Substitutions in a nanobody against a Bacteroidota RNA polymerase alpha subunit C-terminal domain-containing protein

A glycine just beyond the end of a helix, its backbone open to hydrogen bonding, marks this site on the target, an RNA polymerase alpha subunit C-terminal domain-containing protein from Bacteroidota. The binder is a 122-residue nanobody. All structures and binding effects described here are computed predictions, not laboratory measurements.

Target sequence: MHLTGINVRLYICLNNKAMKETKSTHVFDKLSKPARRALANAGINNLQELSKLTEKEFMKLHGIGKSTLATLRIAMEEKGILFAG

Starting nanobody: QVQLQESGGGLVQPGGSLRLSCAASGFTISDYAMSWVRQAPGEGREWVSSIDADDGNTYYADSVKGRFTIARDNVKNTLYLLMDSLKSDDTAVYYCAKLSRTSGGEPPSYYWGQGTQVTVSS

Backbone model:
């Protein structure tokens, strides 16, 4: 919940007010159906499980493209979760 | 200018505990997501745990969930990893990492220290 001077956000702030959210937004819901199917078929249900793969391994999954990787990189960076090396 | 210095590693028996520290300078740790990453001999790096900016939500790899606790002290600008119930599989060099924000079109860049060795053996 950063409110200071940051100019980069994929989504317009739905929380520029003092809204305390206990509900989470699952980034996988924002992906295309092929990408969501690829993740489900690989048994990847959250960002933590994605950290088990290298970026190269992830990109080999059918239905996973560069735009999906870019979306997930941002979400992972916000949470400090890293692909395997 | 940005510096991260890990400490607190050592040799411990299975079931033992350690507390790792990461002293940060050149930036305020609460402004960034901070992570612990480990690398065992001959393996790639493995993300272990992280704490996000400001709110302090914590995240853990399945392999350490319930045994490790990440924490930060904003007064000392220091990140911690409290490790309990250590197993031989936890043997690795542990690194503290700070990620730089990107637009998502480029690989993320990050800063980390020299690491601290944790060895779990009977």
């Amino acid at each position: 919940m950063h409110l200071t001077g940051i100019n980069v956000r994929l989504y317009i702030c739905l929380n520029n007010k003092a809204m305390k959210e206990t509900k989470s937004t699952h980034v996988f819901d924002k992906l295309s159906k092929p990408a969501r199917r690829a993740l489900a078929n690989a048994g990847i249900n959250n960002l933590q499980e994605l950290s088990k793969l290298t970026e190269k391994e992830f990109m080999k999954l059918h239905g996973i493209g560069k735009s999906t990787l870019a979306t997930l990189r941002i979400a992972m960076e916000e949470k400090g979760i890293l692909f395997a090396g | 200018q940005v510096q991260l210095q890990e400490s607190g590693g050592g040799l411990v028996q299975p079931g033992g505990s350690l507390r790792l520290s990461c002293a940060a300078s050149g930036f305020t740790i609460s402004d960034y997501a901070m992570s612990w990453v480990r690398q065992a001999p001959g393996e790639g790096r493995e993300w272990v745990s992280s704490i996000d900016a400001d709110d302090g939500n914590t995240y853990y790899a399945d392999s350490v969930k319930g045994r490790f606790t990440i924490a930060r002290d904003n007064v000392k600008n220091t990140l911690y990893l409290l490790m309990d119930s250590l197993k031989s599989d936890d043997t690795a060099v542990y690194y503290c990492a700070k990620l730089s924000r990107t637009s998502g079109g480029e690989p993320p860049s990050y800063y980390w220290g020299q690491g601290t060795q944790v060895t779990v053996s009977s």

Numbering runs sequentially along each chain and follows no antibody scheme. The glycine is target Gly80, in a loop that continues through the hydrophobic Ile81 and Leu82; the preceding helix ends in Glu77, Glu78 and Lys79. The nanobody meets this region with its framework and all three CDRs. Each step makes substitutions in the reference, the best design so far, which is initially the starting nanobody.

1. The nanobody receives leucine in place of Ser50 and valine in place of Asp55, both in CDR2. Ser50 hydrogen-bonds to the backbone of target Lys79 and rests against Gly80, while Asp55 has no lasting contact. The variant ranks worse and has no reliable binding pose. Loss of the serine hydroxyl is a plausible cause, although this step does not separate the two substitutions.

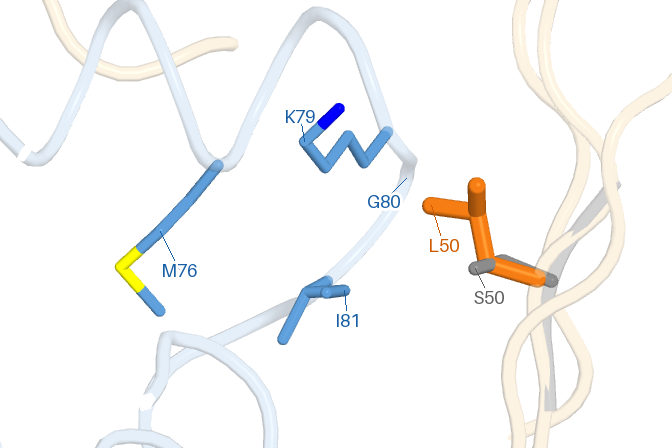
Leucine (orange) in place of Ser50 (gray), superposed near target Lys79, Gly80 and Ile81 (blue). Here and below, any dashes link polar atoms that lie close in one sampled model; the text goes by what most predictions agree on, which may be fewer bonds.

2. Arginine goes in place of Ala33, a CDR1 residue that grazes target Glu77 through Gly80. Predicted affinity falls. The complex becomes uncertain, suggesting that the nearby glutamates cannot compensate for so long a side chain.

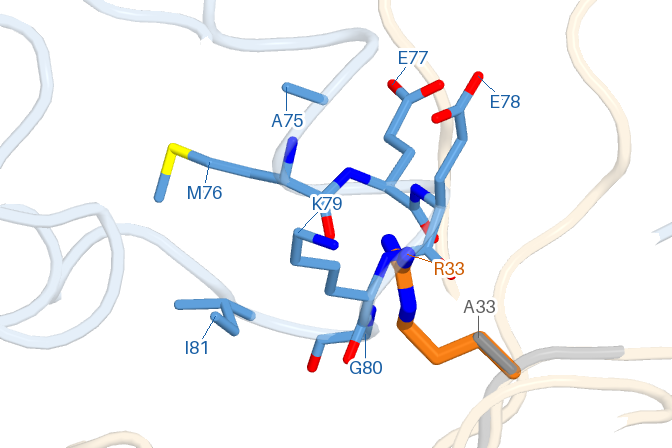
Arginine in place of Ala33, superposed beside target Glu77 through Gly80.

3. Histidine in place of Ala33 puts a ring at the same lightly touching position. This design ranks worse, with no dependable pose. Taken with step 2, it implies little spare room against the end of the target helix.

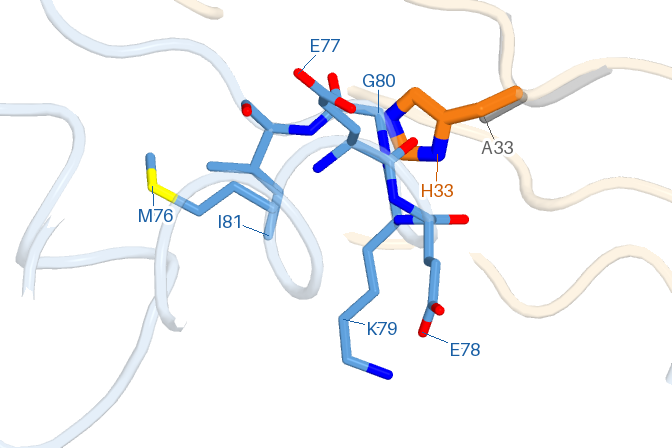
Histidine in place of Ala33, superposed beside target Glu77 through Gly80.

4. CDR1 takes histidine in place of Ser35, which hydrogen-bonds to the backbone of target Gly80. The result is a fall in predicted affinity and an unresolved binding mode. Histidine can form hydrogen bonds, but its ring probably cannot sit where the short hydroxyl does.

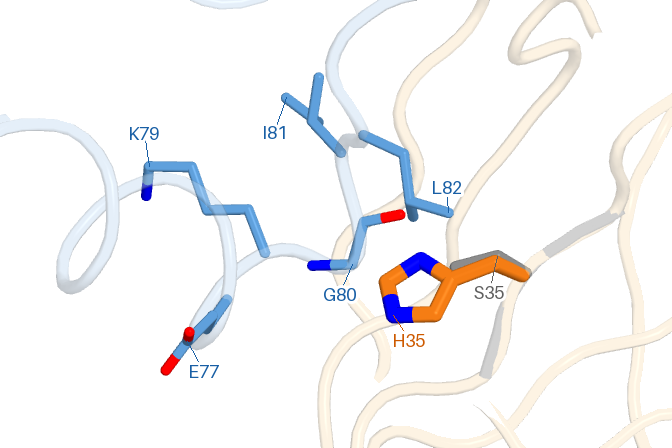
Histidine in place of Ser35, overlaid near target Gly80, Ile81 and Leu82.

5. This step combines asparagine in place of Asp52 with tyrosine in place of Thr102. Asp52, in CDR2, brushes target Glu78 and Lys79; Thr102, in CDR3, holds target Glu77 through backbone and side-chain hydrogen bonds. The pair ranks worse and cannot be placed with confidence. Either disturbed bonding to Glu77 or the lost negative charge could be responsible.

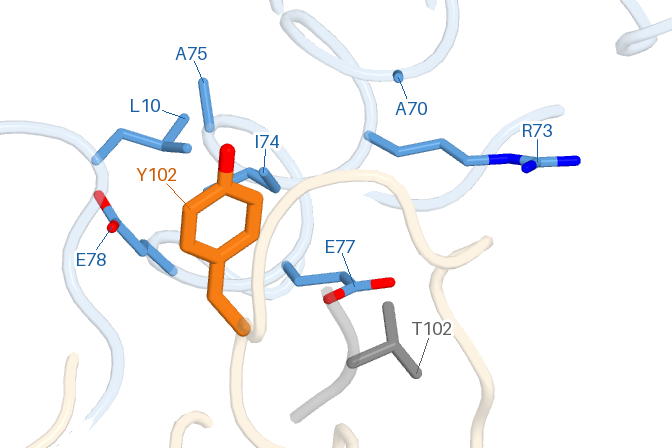
Tyrosine in place of Thr102, overlaid near target Arg73, Ile74 and Glu77.

6. Isoleucine in place of Asp52 alone alters the light contact with target Glu78 and Lys79. Predicted affinity falls, and no clear pose emerges. A branched hydrocarbon is likely a poor neighbour for these charged residues.

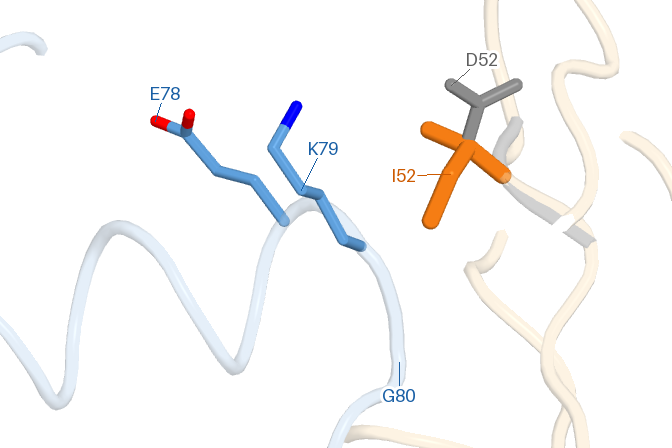
Isoleucine in place of Asp52, superposed near target Glu78 and Lys79.

7. Lysine is introduced in place of Tyr59, whose ring extends from CDR2 to lie against target Lys79 and Ile81. The substitution ranks worse, leaving the pose in doubt. It presumably removes a broad packing surface while bringing a positive charge near the target's lysine.

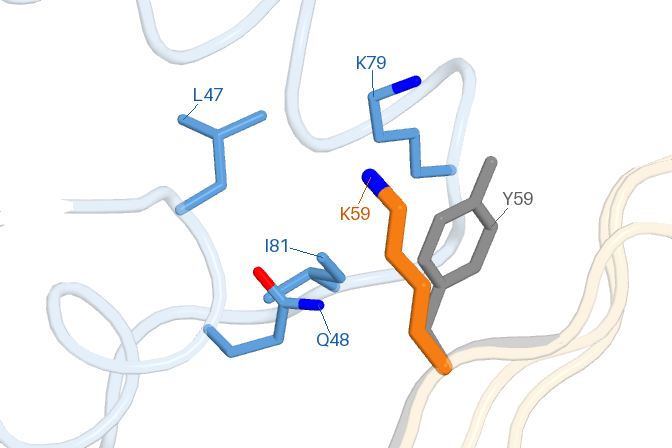
Lysine in place of Tyr59, overlaid near target Gln48, Lys79 and Ile81.

8. Valine in place of Ser50 changes the hydrogen-bond partner of the target Lys79 backbone, this time with Asp55 intact. Predicted affinity falls and the binding mode is unsettled. Although valine is only modestly larger, it has no hydroxyl, and probably leaves a backbone group covered but unpaired.

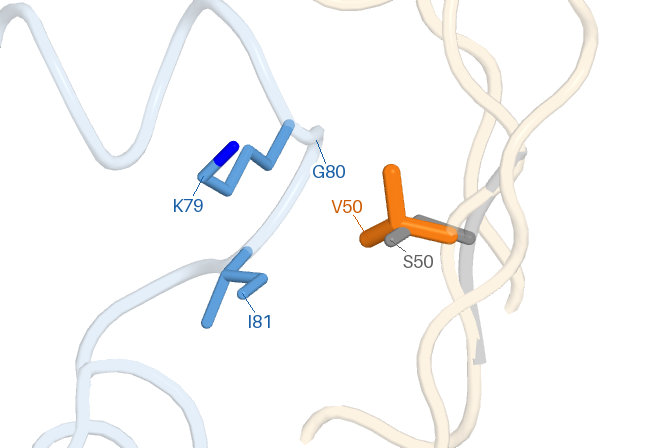
Valine in place of Ser50, superposed near target Lys79, Gly80 and Ile81.

9. CDR2 receives leucine in place of Asp54, which has no persistent contact with the target. The variant ranks better and becomes the reference. Leu54 makes no steady contact either, so the contacts do not explain the gain.

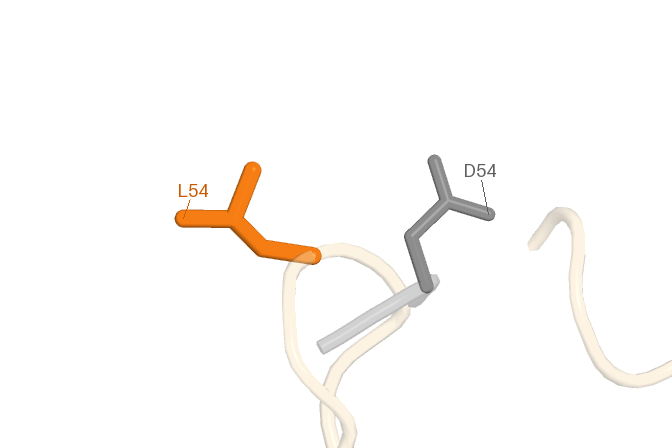
Leucine in place of Asp54, superposed, with no target residue close enough to draw.

10. Lysine goes in place of Ser109, a CDR3 residue with no stable partner on the target. Predicted affinity rises, and Lys109 is carried forward with Leu54. The lysine also lacks a partner; an indirect effect on loop shape or overall charge is possible but unproven.

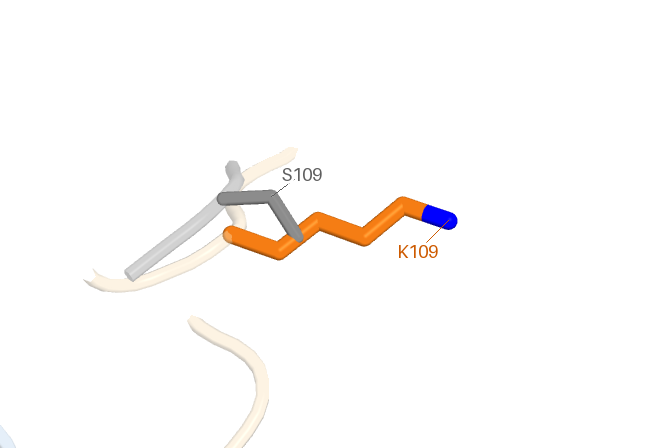
Lysine in place of Ser109, with no target residue within drawing range.

11. CDR3 takes asparagine in place of Ser100 and lysine in place of Thr102. Ser100 only skims target Glu77, whereas Thr102 hydrogen-bonds to it. This variant ranks far worse and has no trustworthy pose. Steps 5 and 11 both remove Thr102, hinting that its short-range bonds matter more than an opposite charge near Glu77, but neither isolates it.

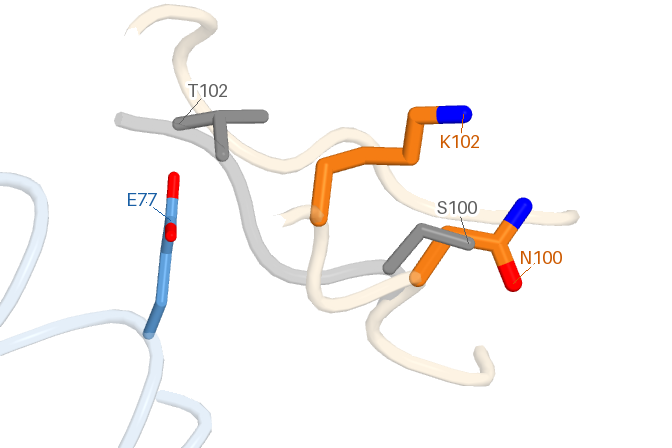
Asparagine in place of Ser100 and lysine in place of Thr102, overlaid near target Glu77.

12. The substitutions are isoleucine in place of Leu99 and alanine in place of Pro108. Both CDR3 residues lean on target Glu77, and Leu99 also meets target Leu82. Together they raise predicted affinity, and both join the reference. The new side chains keep the same partners, while binder Pro107 gains contact with target Glu55. The loop may settle more favourably, though neither substitution can be credited alone.

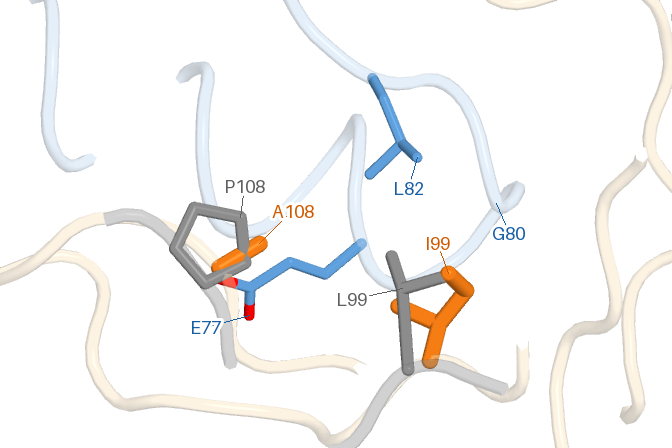
Isoleucine in place of Leu99 and alanine in place of Pro108, superposed near target Glu77 and Leu82.

13. Tyrosine in place of Ser35 offers a different hydroxyl where serine bonds to the backbone of target Gly80. Predicted affinity falls sharply, with no convincing pose. As with histidine, the ring is probably too bulky for so close an approach.

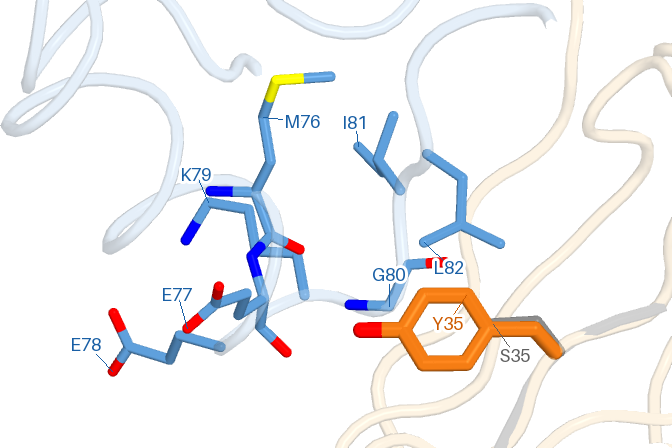
Tyrosine in place of Ser35, overlaid near target Lys79 through Leu82.

14. Tyrosine is put in place of Ser50, which sits against target Lys79 and Gly80. The design ranks far worse, and its placement is uncertain. Retaining a hydroxyl appears insufficient when a large ring holds it much farther from the binder's backbone.

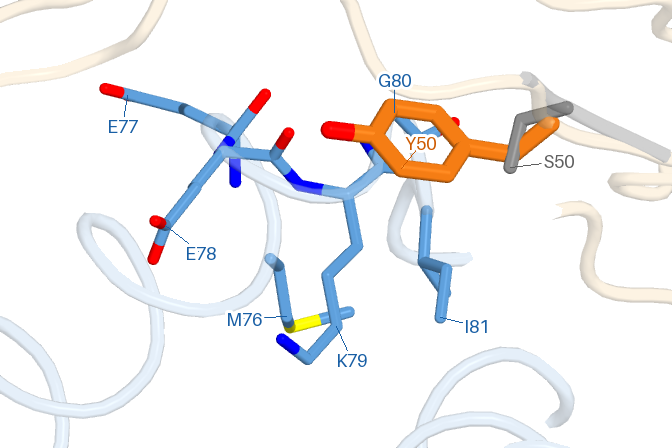
Tyrosine in place of Ser50, superposed near target Lys79, Gly80 and Ile81.

15. Aspartate stands in place of Asn57, a CDR2 residue in glancing contact with target Lys20 and Thr22. The ranking is about the same, so the reference stays. Asp57 forms a salt bridge with target Lys23, binder Tyr59 reaches target Gln48, and binder Arg101 meets target Glu77 and Glu78. The cost of drawing charged groups out of water may offset these additions.

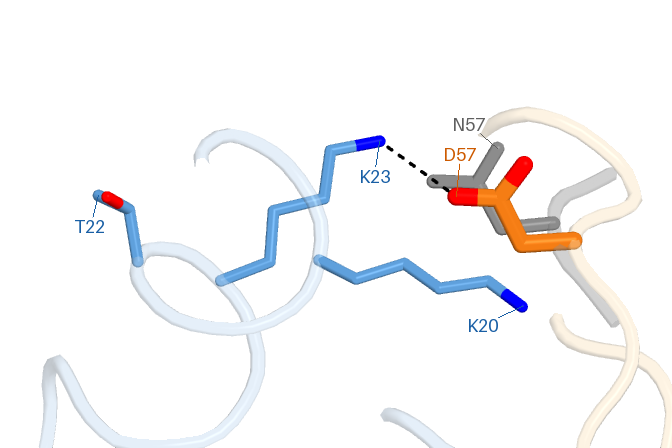
Aspartate in place of Asn57, with target Lys20, Thr22 and Lys23.

16. Tyrosine in place of Ser50 is paired with tyrosine in place of Ser100. The first serine bonds to the target Lys79 backbone, and the second lightly touches target Glu77. A large fall in predicted affinity follows, without a reliable pose. Tyr50 alone does likewise in step 14, so little can be concluded about Tyr100.

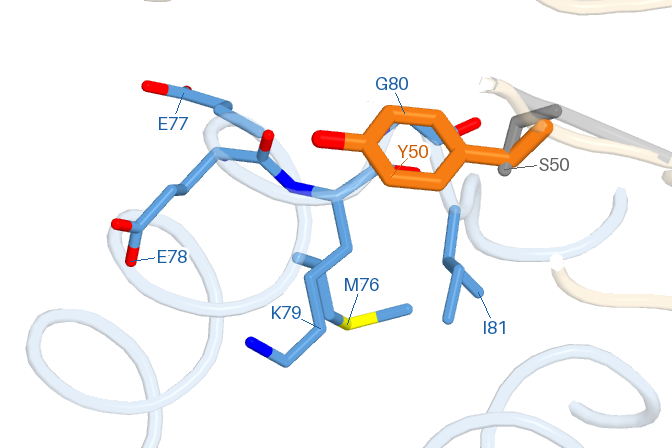
Tyrosine in place of Ser50, overlaid near target Glu77 through Ile81.

17. Glycine in place of both Ser35 and Ser50 removes the side chains that bond to the target backbone at Gly80 and Lys79. The variant ranks worse. The glycines scarcely reach the target and the pose shifts: binder Ala33 meets target Glu78, and binder Trp47 and Ile99 close on target Gly80, but binder Thr102 loses its hold on target Glu77. The serines thus seem to align the interface as well as fit within it.

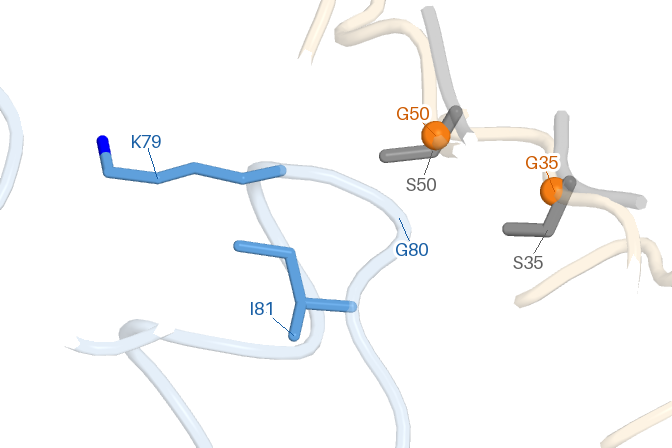
Glycine in place of Ser35 and Ser50, with target Lys79, Gly80 and Ile81.

18. Glutamate in place of Asp52 lengthens the acidic side chain that brushes target Glu78 and Lys79. Predicted affinity is essentially unchanged, and Asp52 is retained. Glu52 lies against Lys79 and forms a salt bridge with it, while binder Pro107 loses contact with target Glu55. The gain and loss may cancel.

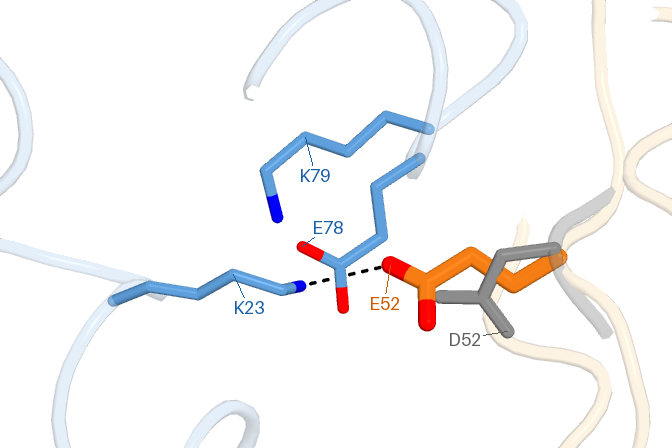
Glutamate in place of Asp52, superposed near target Lys23, Glu78 and Lys79.

19. The nanobody receives serine in place of Asn57 and lysine in place of Gly105. Asn57 grazes target Lys20 and Thr22, and Gly105, in CDR3, bonds through its backbone to target Arg73. The variant ranks about level with the reference and is not adopted. Ser57 has no steady contact, Lys105 keeps the bond, and binder Pro107 parts from target Glu55. A bond made by the backbone plausibly tolerates a new side chain.

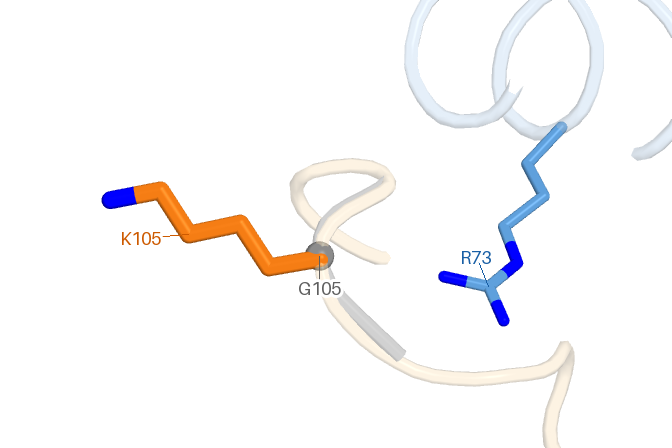
Lysine in place of Gly105, with target Arg73.

The best design is the reference from step 12, carrying Leu54, Ile99, Ala108 and Lys109. It ranks far better than the starting nanobody, and its interface is predicted with confidence.

Final nanobody: QVQLQESGGGLVQPGGSLRLSCAASGFTISDYAMSWVRQAPGEGREWVSSIDALDGNTYYADSVKGRFTIARDNVKNTLYLLMDSLKSDDTAVYYCAKISRTSGGEPAKYYWGQGTQVTVSS

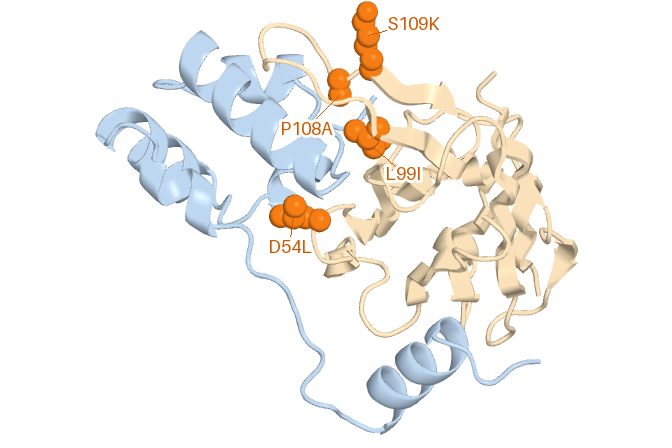
The final complex, with the target pale blue, the binder pale orange and side chains that differ from the start as orange spheres.

The predictions favour a binder that meets the target backbone at Lys79 and Gly80 with small hydroxyl side chains, Ser35 and Ser50, and keeps Ala33 small. Around this centre, binder Trp47, Tyr59, Ile99 and Tyr110 cover target Ile81 and Leu82 with aromatic or aliphatic surface. In CDR3, the modelled interface uses Thr102 to bond to target Glu77, the backbone at 104 and 105 to bond to target Arg73, and Pro107 and Ala108 for packing. Binder Arg45, Asp62 and Lys65 pair with target Gly85, Lys52 and Glu21, respectively, although these binder positions, like Trp47 and Tyr110, are untested.

The predictions disfavour bulk at binder positions 33, 35 and 50, removal of both serine side chains, lysine at 59, and isoleucine at 52, where either acid is accepted. Replacing Thr102 also looks risky. New salt bridges from positions 52 and 57 leave predicted affinity level. The gains come with the central hydrogen bonds intact, from the paired adjustment at 99 and 108 and from positions 54 and 109, which make no steady contact with the target.